Single-residue variants of a minibinder against a Paenibacillus DUF3889 protein

The target is a DUF3889 domain-containing protein from Paenibacillus. Its binding site comprises one face of a helix, the loop preceding it and a neighbouring strand.

Target sequence: MRKFYMTALLAIVFTLNSPVGSAAPDYAKWGVIAVKAAQQKYNAEIIDYKHVGRTQIKPTLAEEKFKLWIRSKTGREFGVFVMVRFDPSDDQLQTILFSETDQWR

The starting design is a helical minibinder of 84 residues: DMELVRAIARYLKRSVRRRKSEEAQKQAIGLIAALTNGAGRLSPEAIREYDRALRFAIANSSLPNVRALARAFLRLLQAKAASQ

Predicted starting complex, target first:
């Protein structure tokens, strides 16, 4: 009884103390920015999404790179790399770069 | 921005339906988590879209870790909705 109570209490406390945002990968907020930027630039539906990786370009500039598969309103489908560049000391967005690709999958 | 909300919810459901990798399905859930992590309020419409997509993943993903993650975020989404 006592051991079960202590184990159950610890599990409940851990679950209740886990806020939604703290469980998201660090890159996910940049992923939201990348998806939104691609929707706006291409006026297109996002069909697929992959985080490629993070690169530290210099102490004040980092890049999160994503690969999207998108479909335009005319039905054209293609890949686009989205590079989200930011200052990692304050998470200040600097620029967003795009590079189209035919190769996905 | 309901267009973005629908796009991300649709991507999660498609990832589950197409049996994408565990990483792909978890990344889609991560996008939902990041959108809910903001300081701002979620609209009732956004909450409904995410709730449906997370429930779809719970019901239809063949991956136990994805189902467990989706259940955890569904509970947190519902708690945020109740606190707004």
């Amino acid at each position: 009884m006592r051991k079960f109570y202590m184990t159950a209490l610890l599990a409940i406390v851990f679950t209740l103390n886990s806020p939604v945002g703290s469980a998201a990968p660090d890159y996910a907020k940049w992923g939201v920015i990348a998806v939104k930027a691609a929707q706006q630039k291409y006026n297109a539906e996002i069909i697929d999404y992959k985080h490629v990786g993070r690169t530290q370009i210099k102490p004040t500039l980092a890049e999160e790179k994503f690969k999207l598969w998108i479909r335009s309103k005319t039905g054209r489908e293609f890949g686009v790399f989205v590079m989200v560049r930011f200052d990692p000391s304050d998470d200040q967005l600097q620029t967003i770069l795009f590079s189209e690709t035919d190769q996905w999958r | 921005d309901m267009e973005l909300v629908r796009a991300i919810a649709r991507y999660l459901k498609r990832s589950v339906r197409r049996r994408k990798s565990e990483e792909a399905q978890k990344q889609a859930i991560g996008l939902i988590a990041a959108l809910t992590n903001g300081a701002g309020r979620l609209s009732p419409e956004a909450i409904r879209e995410y709730d449906r997509a997370l429930r779809f993943a719970i019901a239809n993903s063949s991956l136990p870790n994805v189902r467990a993650l989706a259940r955890a975020f569904l509970r947190l989404l519902q708690a945020k909705a109740a606190s707004q």

On the target, the helix presents Ala28, Gly31, Val32 and Val35, and the strand presents Glu45 through His51. All structures and outcomes described here are computational predictions, with no experimental confirmation. Each design makes one change to the parent, the best binder up to that point.

Changing alanine 72 to lysine, in the binder's fourth helix, is predicted to improve binding. Alanine has no stable contact, whereas lysine grazes Gly21 and Ser22 in the target loop. The binder also shifts its pose, so these light contacts may not be the whole explanation. Lys72 is carried forward.

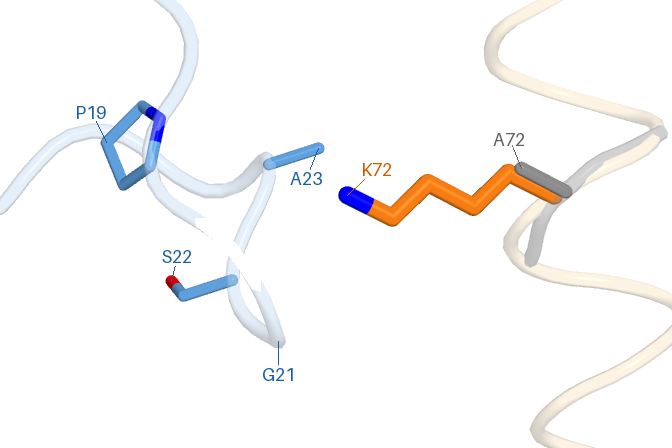
Alanine 72 (gray) to lysine (orange) near target Gly21 and Ser22 (blue), with the old binder superposed on the new pose. The close-ups each come from a single predicted structure, whose polar contacts are dashed; the text goes by what most predictions agree on, which may be fewer bonds.

Alanine 34 to glutamine, in the second helix, is predicted to be deleterious. Alanine rests against target Ala28, and glutamine extends to Lys29 and Val32 as well. A larger side chain may be hard to accommodate so close to the target helix, and Ala34 stays.

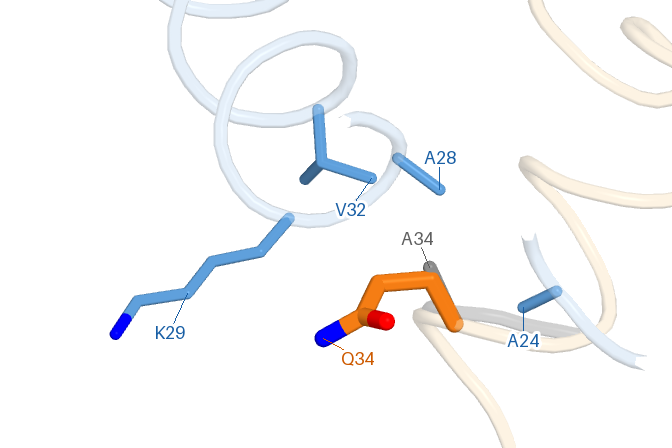
Alanine 34 to glutamine beside target Ala28, Lys29 and Val32, with the old binder overlaid on the new pose.

In the loop after the binder's first helix, lysine 20 to asparagine is predicted to impair binding severely. Lysine forms a salt bridge with target Asp48, although it also lies near the like-charged Arg105. The variant cannot be placed reliably on the target, so loss of the bridge is only a plausible cause. The parent is retained.

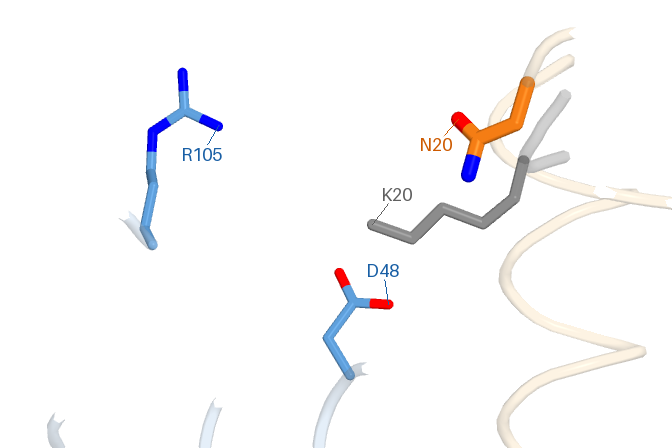
Lysine 20 to asparagine, with target Asp48 and Arg105.

Tyrosine 11 to leucine, in the first helix, is predicted to be strongly beneficial. Tyrosine lies against target Ile47, Asp48 and Tyr49 and hydrogen-bonds to Asp48 and the Tyr49 backbone. Leucine gives up those bonds but touches the same residues plus Ile46. Elsewhere, binder Gln27 settles against target His51, and binder Lys20 is no longer near target Arg105. A better nonpolar fit along the strand appears to outweigh the hydrogen bonds, and this design becomes the parent.

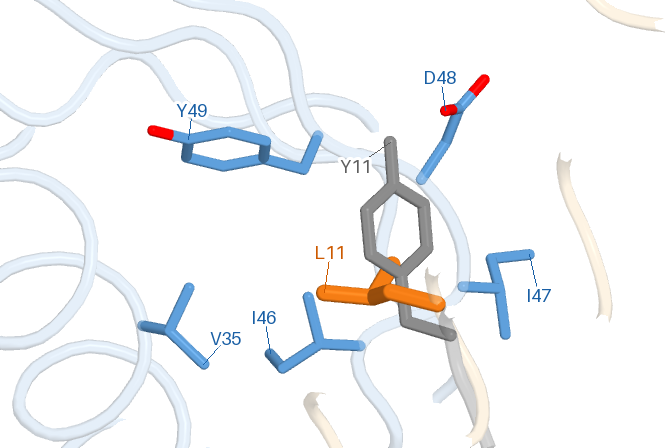
Tyrosine 11 to leucine, with target Val35 and Ile46 through Tyr49.

Leucine 4 to arginine, early in the first helix, is predicted to impair binding and is not kept. Leucine contacts target Val35 and Lys36. Arginine reaches Val32 and hydrogen-bonds to its backbone, but leaves Val35 and brings a positive charge beside Lys36, which together probably cost more than the new bond provides.

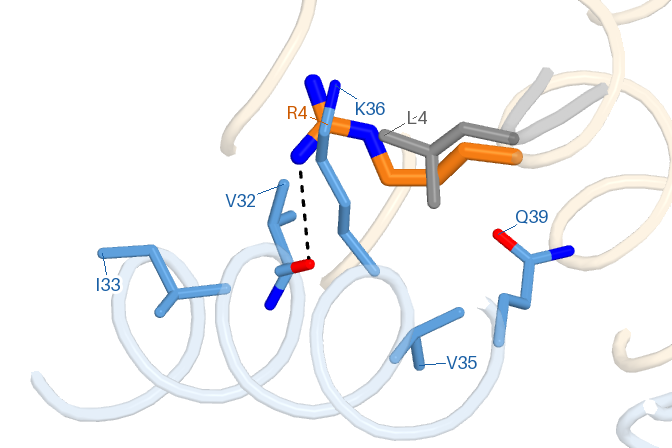
Leucine 4 to arginine, with target Val32, Val35 and Lys36.

A deleterious effect is predicted for leucine 11 to methionine. Methionine keeps target Ile46 and Tyr49 and reaches Val35, but loses Ile47 and Asp48, while binder Gln27 no longer rests on target His51. The flexible, unbranched chain seems to cover the strand less well, so Leu11 remains.

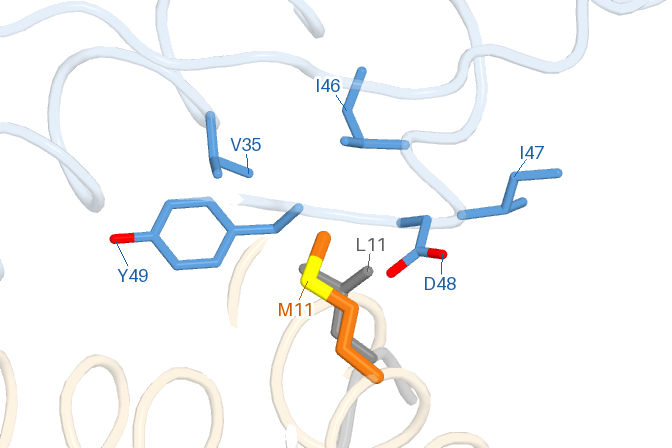
Leucine 11 to methionine, with target Val35 and Ile46 through Tyr49.

Alanine 34 to methionine is predicted to impair binding, leaving the parent unchanged. Like glutamine, methionine adds target Lys29 and Val32 to the contact with Ala28. Since a polar and a nonpolar replacement both fare worse, size is the likelier problem.

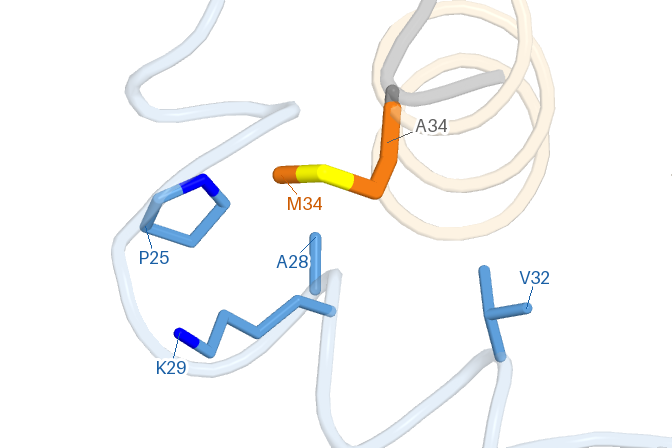
Alanine 34 to methionine near target Ala28, Lys29 and Val32, with the old binder superposed on the new pose.

Asparagine 37 to glutamate, in the second helix, is predicted to be neutral. Asparagine only brushes target Ala23 and Ala24, whereas glutamate hydrogen-bonds to their backbone and to Ser22. These bonds may merely repay the cost of taking water away from a charged group. The change is not adopted.

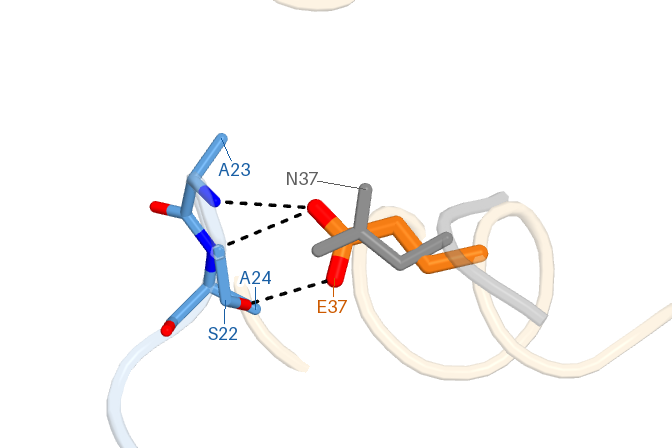
Asparagine 37 to glutamate, with target Ser22, Ala23 and Ala24.

Changing leucine 11 to phenylalanine is predicted to be strongly deleterious. The ring touches all of leucine's partners and adds target Val35, so the contacts alone do not explain the result. Together with the tyrosine comparison, it suggests that an aromatic ring has the wrong shape for this position. Leucine is kept.

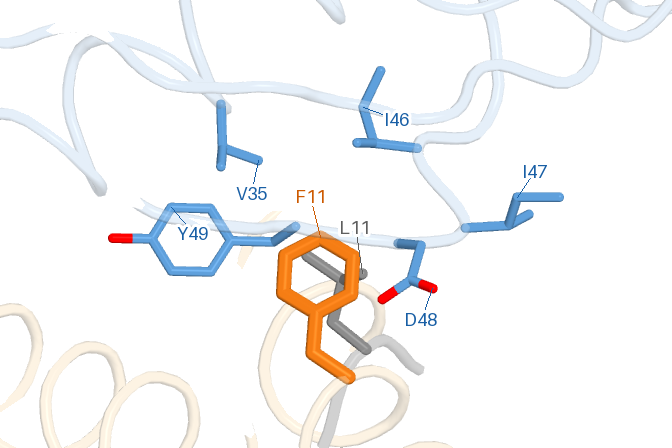
Leucine 11 to phenylalanine, with target Val35 and Ile46 through Tyr49.

In the second helix, leucine 31 to aspartate is predicted to impair binding greatly and is discarded. Leucine sits against target Gly31, Val32 and Tyr49, where helix meets strand. Aspartate hydrogen-bonds to Tyr49 but loses Gly31, and the binder shifts. Among the resulting rearrangements, binder Arg14 switches its salt bridge from target Glu45 to Asp48, and binder Asp1 loses its bridge to target Lys36. This largely nonpolar patch probably tolerates a charge poorly.

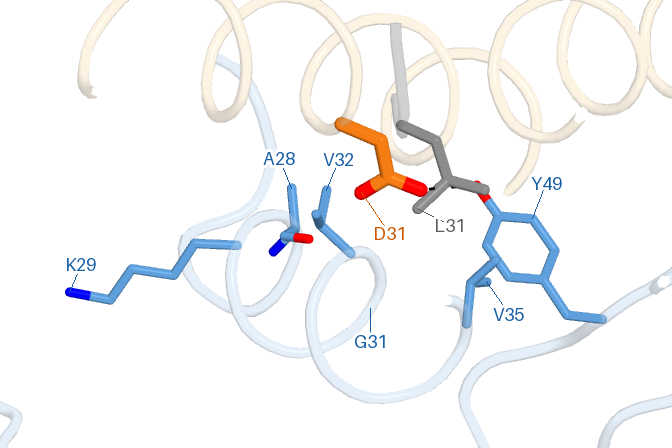
Leucine 31 to aspartate, with target Gly31, Val32 and Tyr49.

For leucine 11 to glutamine, the predicted effect is strongly deleterious. Leucine spans target Ile46 through Tyr49, but the variant has no dependable bound arrangement from which to read contacts. A polar amide presumably cannot replace that hydrophobic packing, and the parent stands.

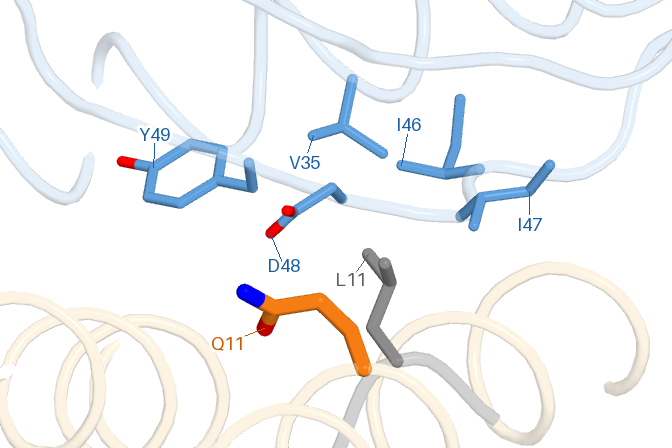
Leucine 11 to glutamine, with target Val35 and Ile46 through Tyr49.

Lysine 20 to proline is predicted to impair binding. The salt bridge to target Asp48 disappears, and proline makes no lasting contact in its place. Packing is also lost between binder Leu11 and target Ile47, and between binder Gln27 and target His51. Both replacements at this position point to the value of the positive charge, and Lys20 stays.

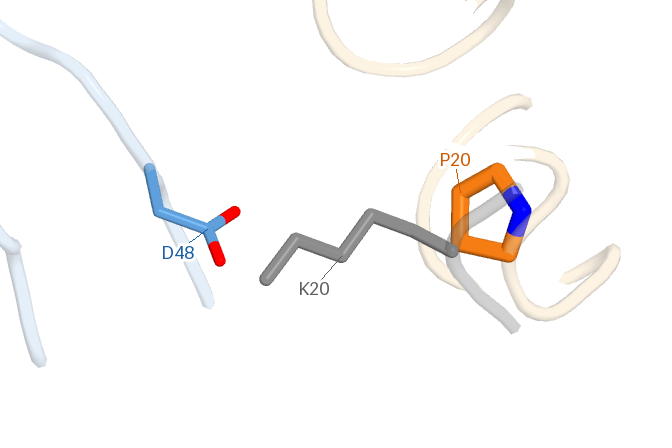
Lysine 20 to proline, with target Asp48.

Leucine 35 to histidine, in the second helix, is predicted to be beneficial. Both side chains lie against target Val32. Binder Ala34 gains contact with target Lys29, while binder Gln27 and Ala33 lose their packing against target His51 and Ala24, respectively. These small exchanges do not clearly account for the gain. His35 is carried forward.

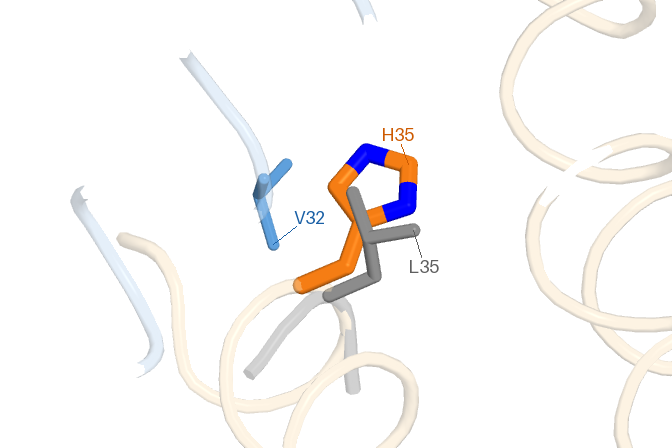
Leucine 35 to histidine, with target Val32.

At the end of the first helix, arginine 18 to tryptophan is predicted to be neutral. Arginine has no persistent partner on the target, and tryptophan only skims Ile47, although binder Arg14 gains a hydrogen bond to the backbone of target Ile46. The position seems too peripheral for a large ring to help, and the parent keeps arginine.

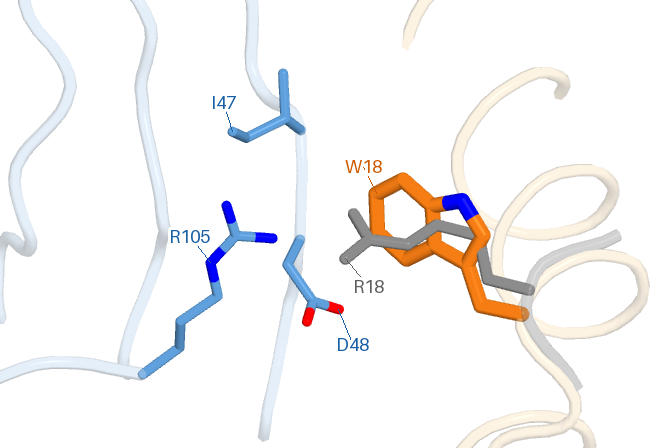
Arginine 18 to tryptophan, with target Ile47, Asp48 and Arg105.

Leucine 31 to phenylalanine is predicted to be deleterious. The ring retains target Gly31 and Tyr49 but trades Val32 for Ala28. Binder Gln27 gains contacts with target Tyr27 and loses its hydrogen bond to the His51 backbone, and binder Leu11 loses target Ile46 and Ile47. The extra bulk may disturb the fit along the strand, so Leu31 is retained.

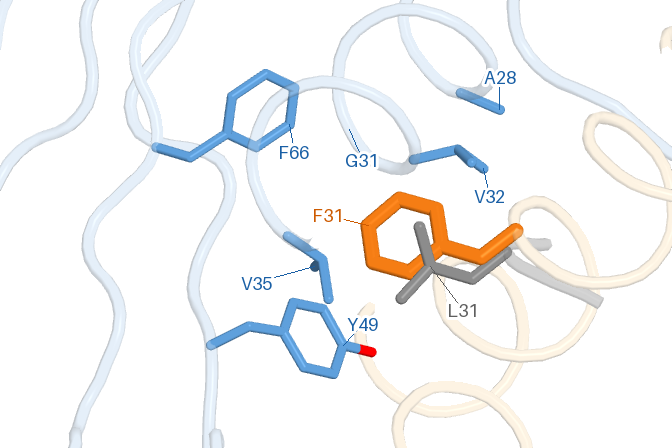
Leucine 31 to phenylalanine, with target Ala28, Gly31, Val32 and Tyr49.

Phenylalanine 73 to isoleucine, in the fourth helix, leaves predicted binding essentially unchanged and is not adopted. Either side chain rests against target Ala23, suggesting that this contact does not need an aromatic ring.

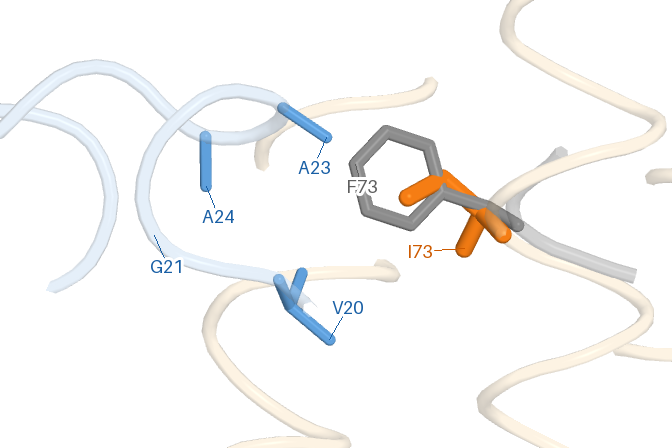
Phenylalanine 73 to isoleucine, with target Val20, Gly21, Ala23 and Ala24.

Lysine 72 to valine is predicted to be neutral. In this parent, lysine hydrogen-bonds to the backbone of target Val20, whereas valine has no stable contact. That bond therefore appears dispensable, and the earlier gain over alanine may not have depended on lysine's charge. Lys72 remains in place.

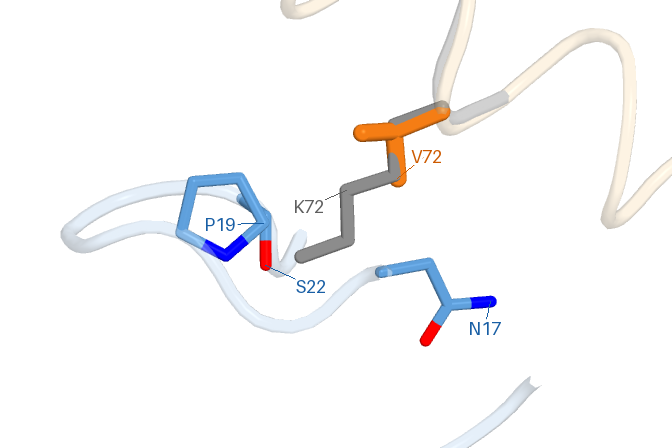
Lysine 72 to valine near target Asn17, Pro19 and Ser22, with the old binder overlaid on the new pose.

The best design overall combines alanine 72 to lysine, tyrosine 11 to leucine and leucine 35 to histidine. Together these changes are predicted to improve binding greatly over the starting design, and the interface is modelled with confidence.

Final sequence: DMELVRAIARLLKRSVRRRKSEEAQKQAIGLIAAHTNGAGRLSPEAIREYDRALRFAIANSSLPNVRALARKFLRLLQAKAASQ

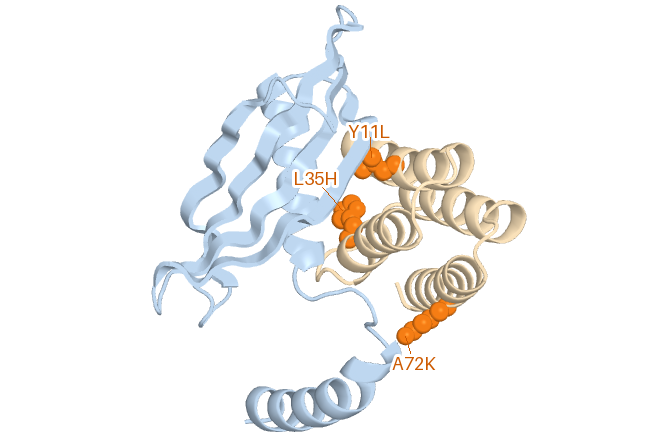
The final complex, with the target in pale blue, the binder in pale orange and side chains that differ from the start as orange spheres.

The predictions favor a binder that covers the target's helix and strand with medium-sized aliphatic side chains. Leucine is preferred at binder position 11, against target Ile46 through Tyr49, at position 31, against target Gly31, Val32 and Tyr49, and at position 4, against target Val35 and Lys36. A small residue suits position 34, opposite target Ala28, and histidine is favored over leucine at position 35. Around this core, binder Lys20 pairs with target Asp48. Binder Arg10 and Arg14 pair with target Glu45, and binder Asp1 with target Lys36, although these three positions were not varied.

The predictions disfavor aromatic rings at binder positions 11 and 31, methionine or glutamine at 11, aspartate at 31, arginine at 4, longer side chains at 34 and loss of the lysine at 20. Positions 18, 37 and 73 appear more tolerant, and position 72 accepts lysine or valine about equally. Across the site, modelled binding seems to depend more on matching shape and charge than on adding contacts or hydrogen bonds.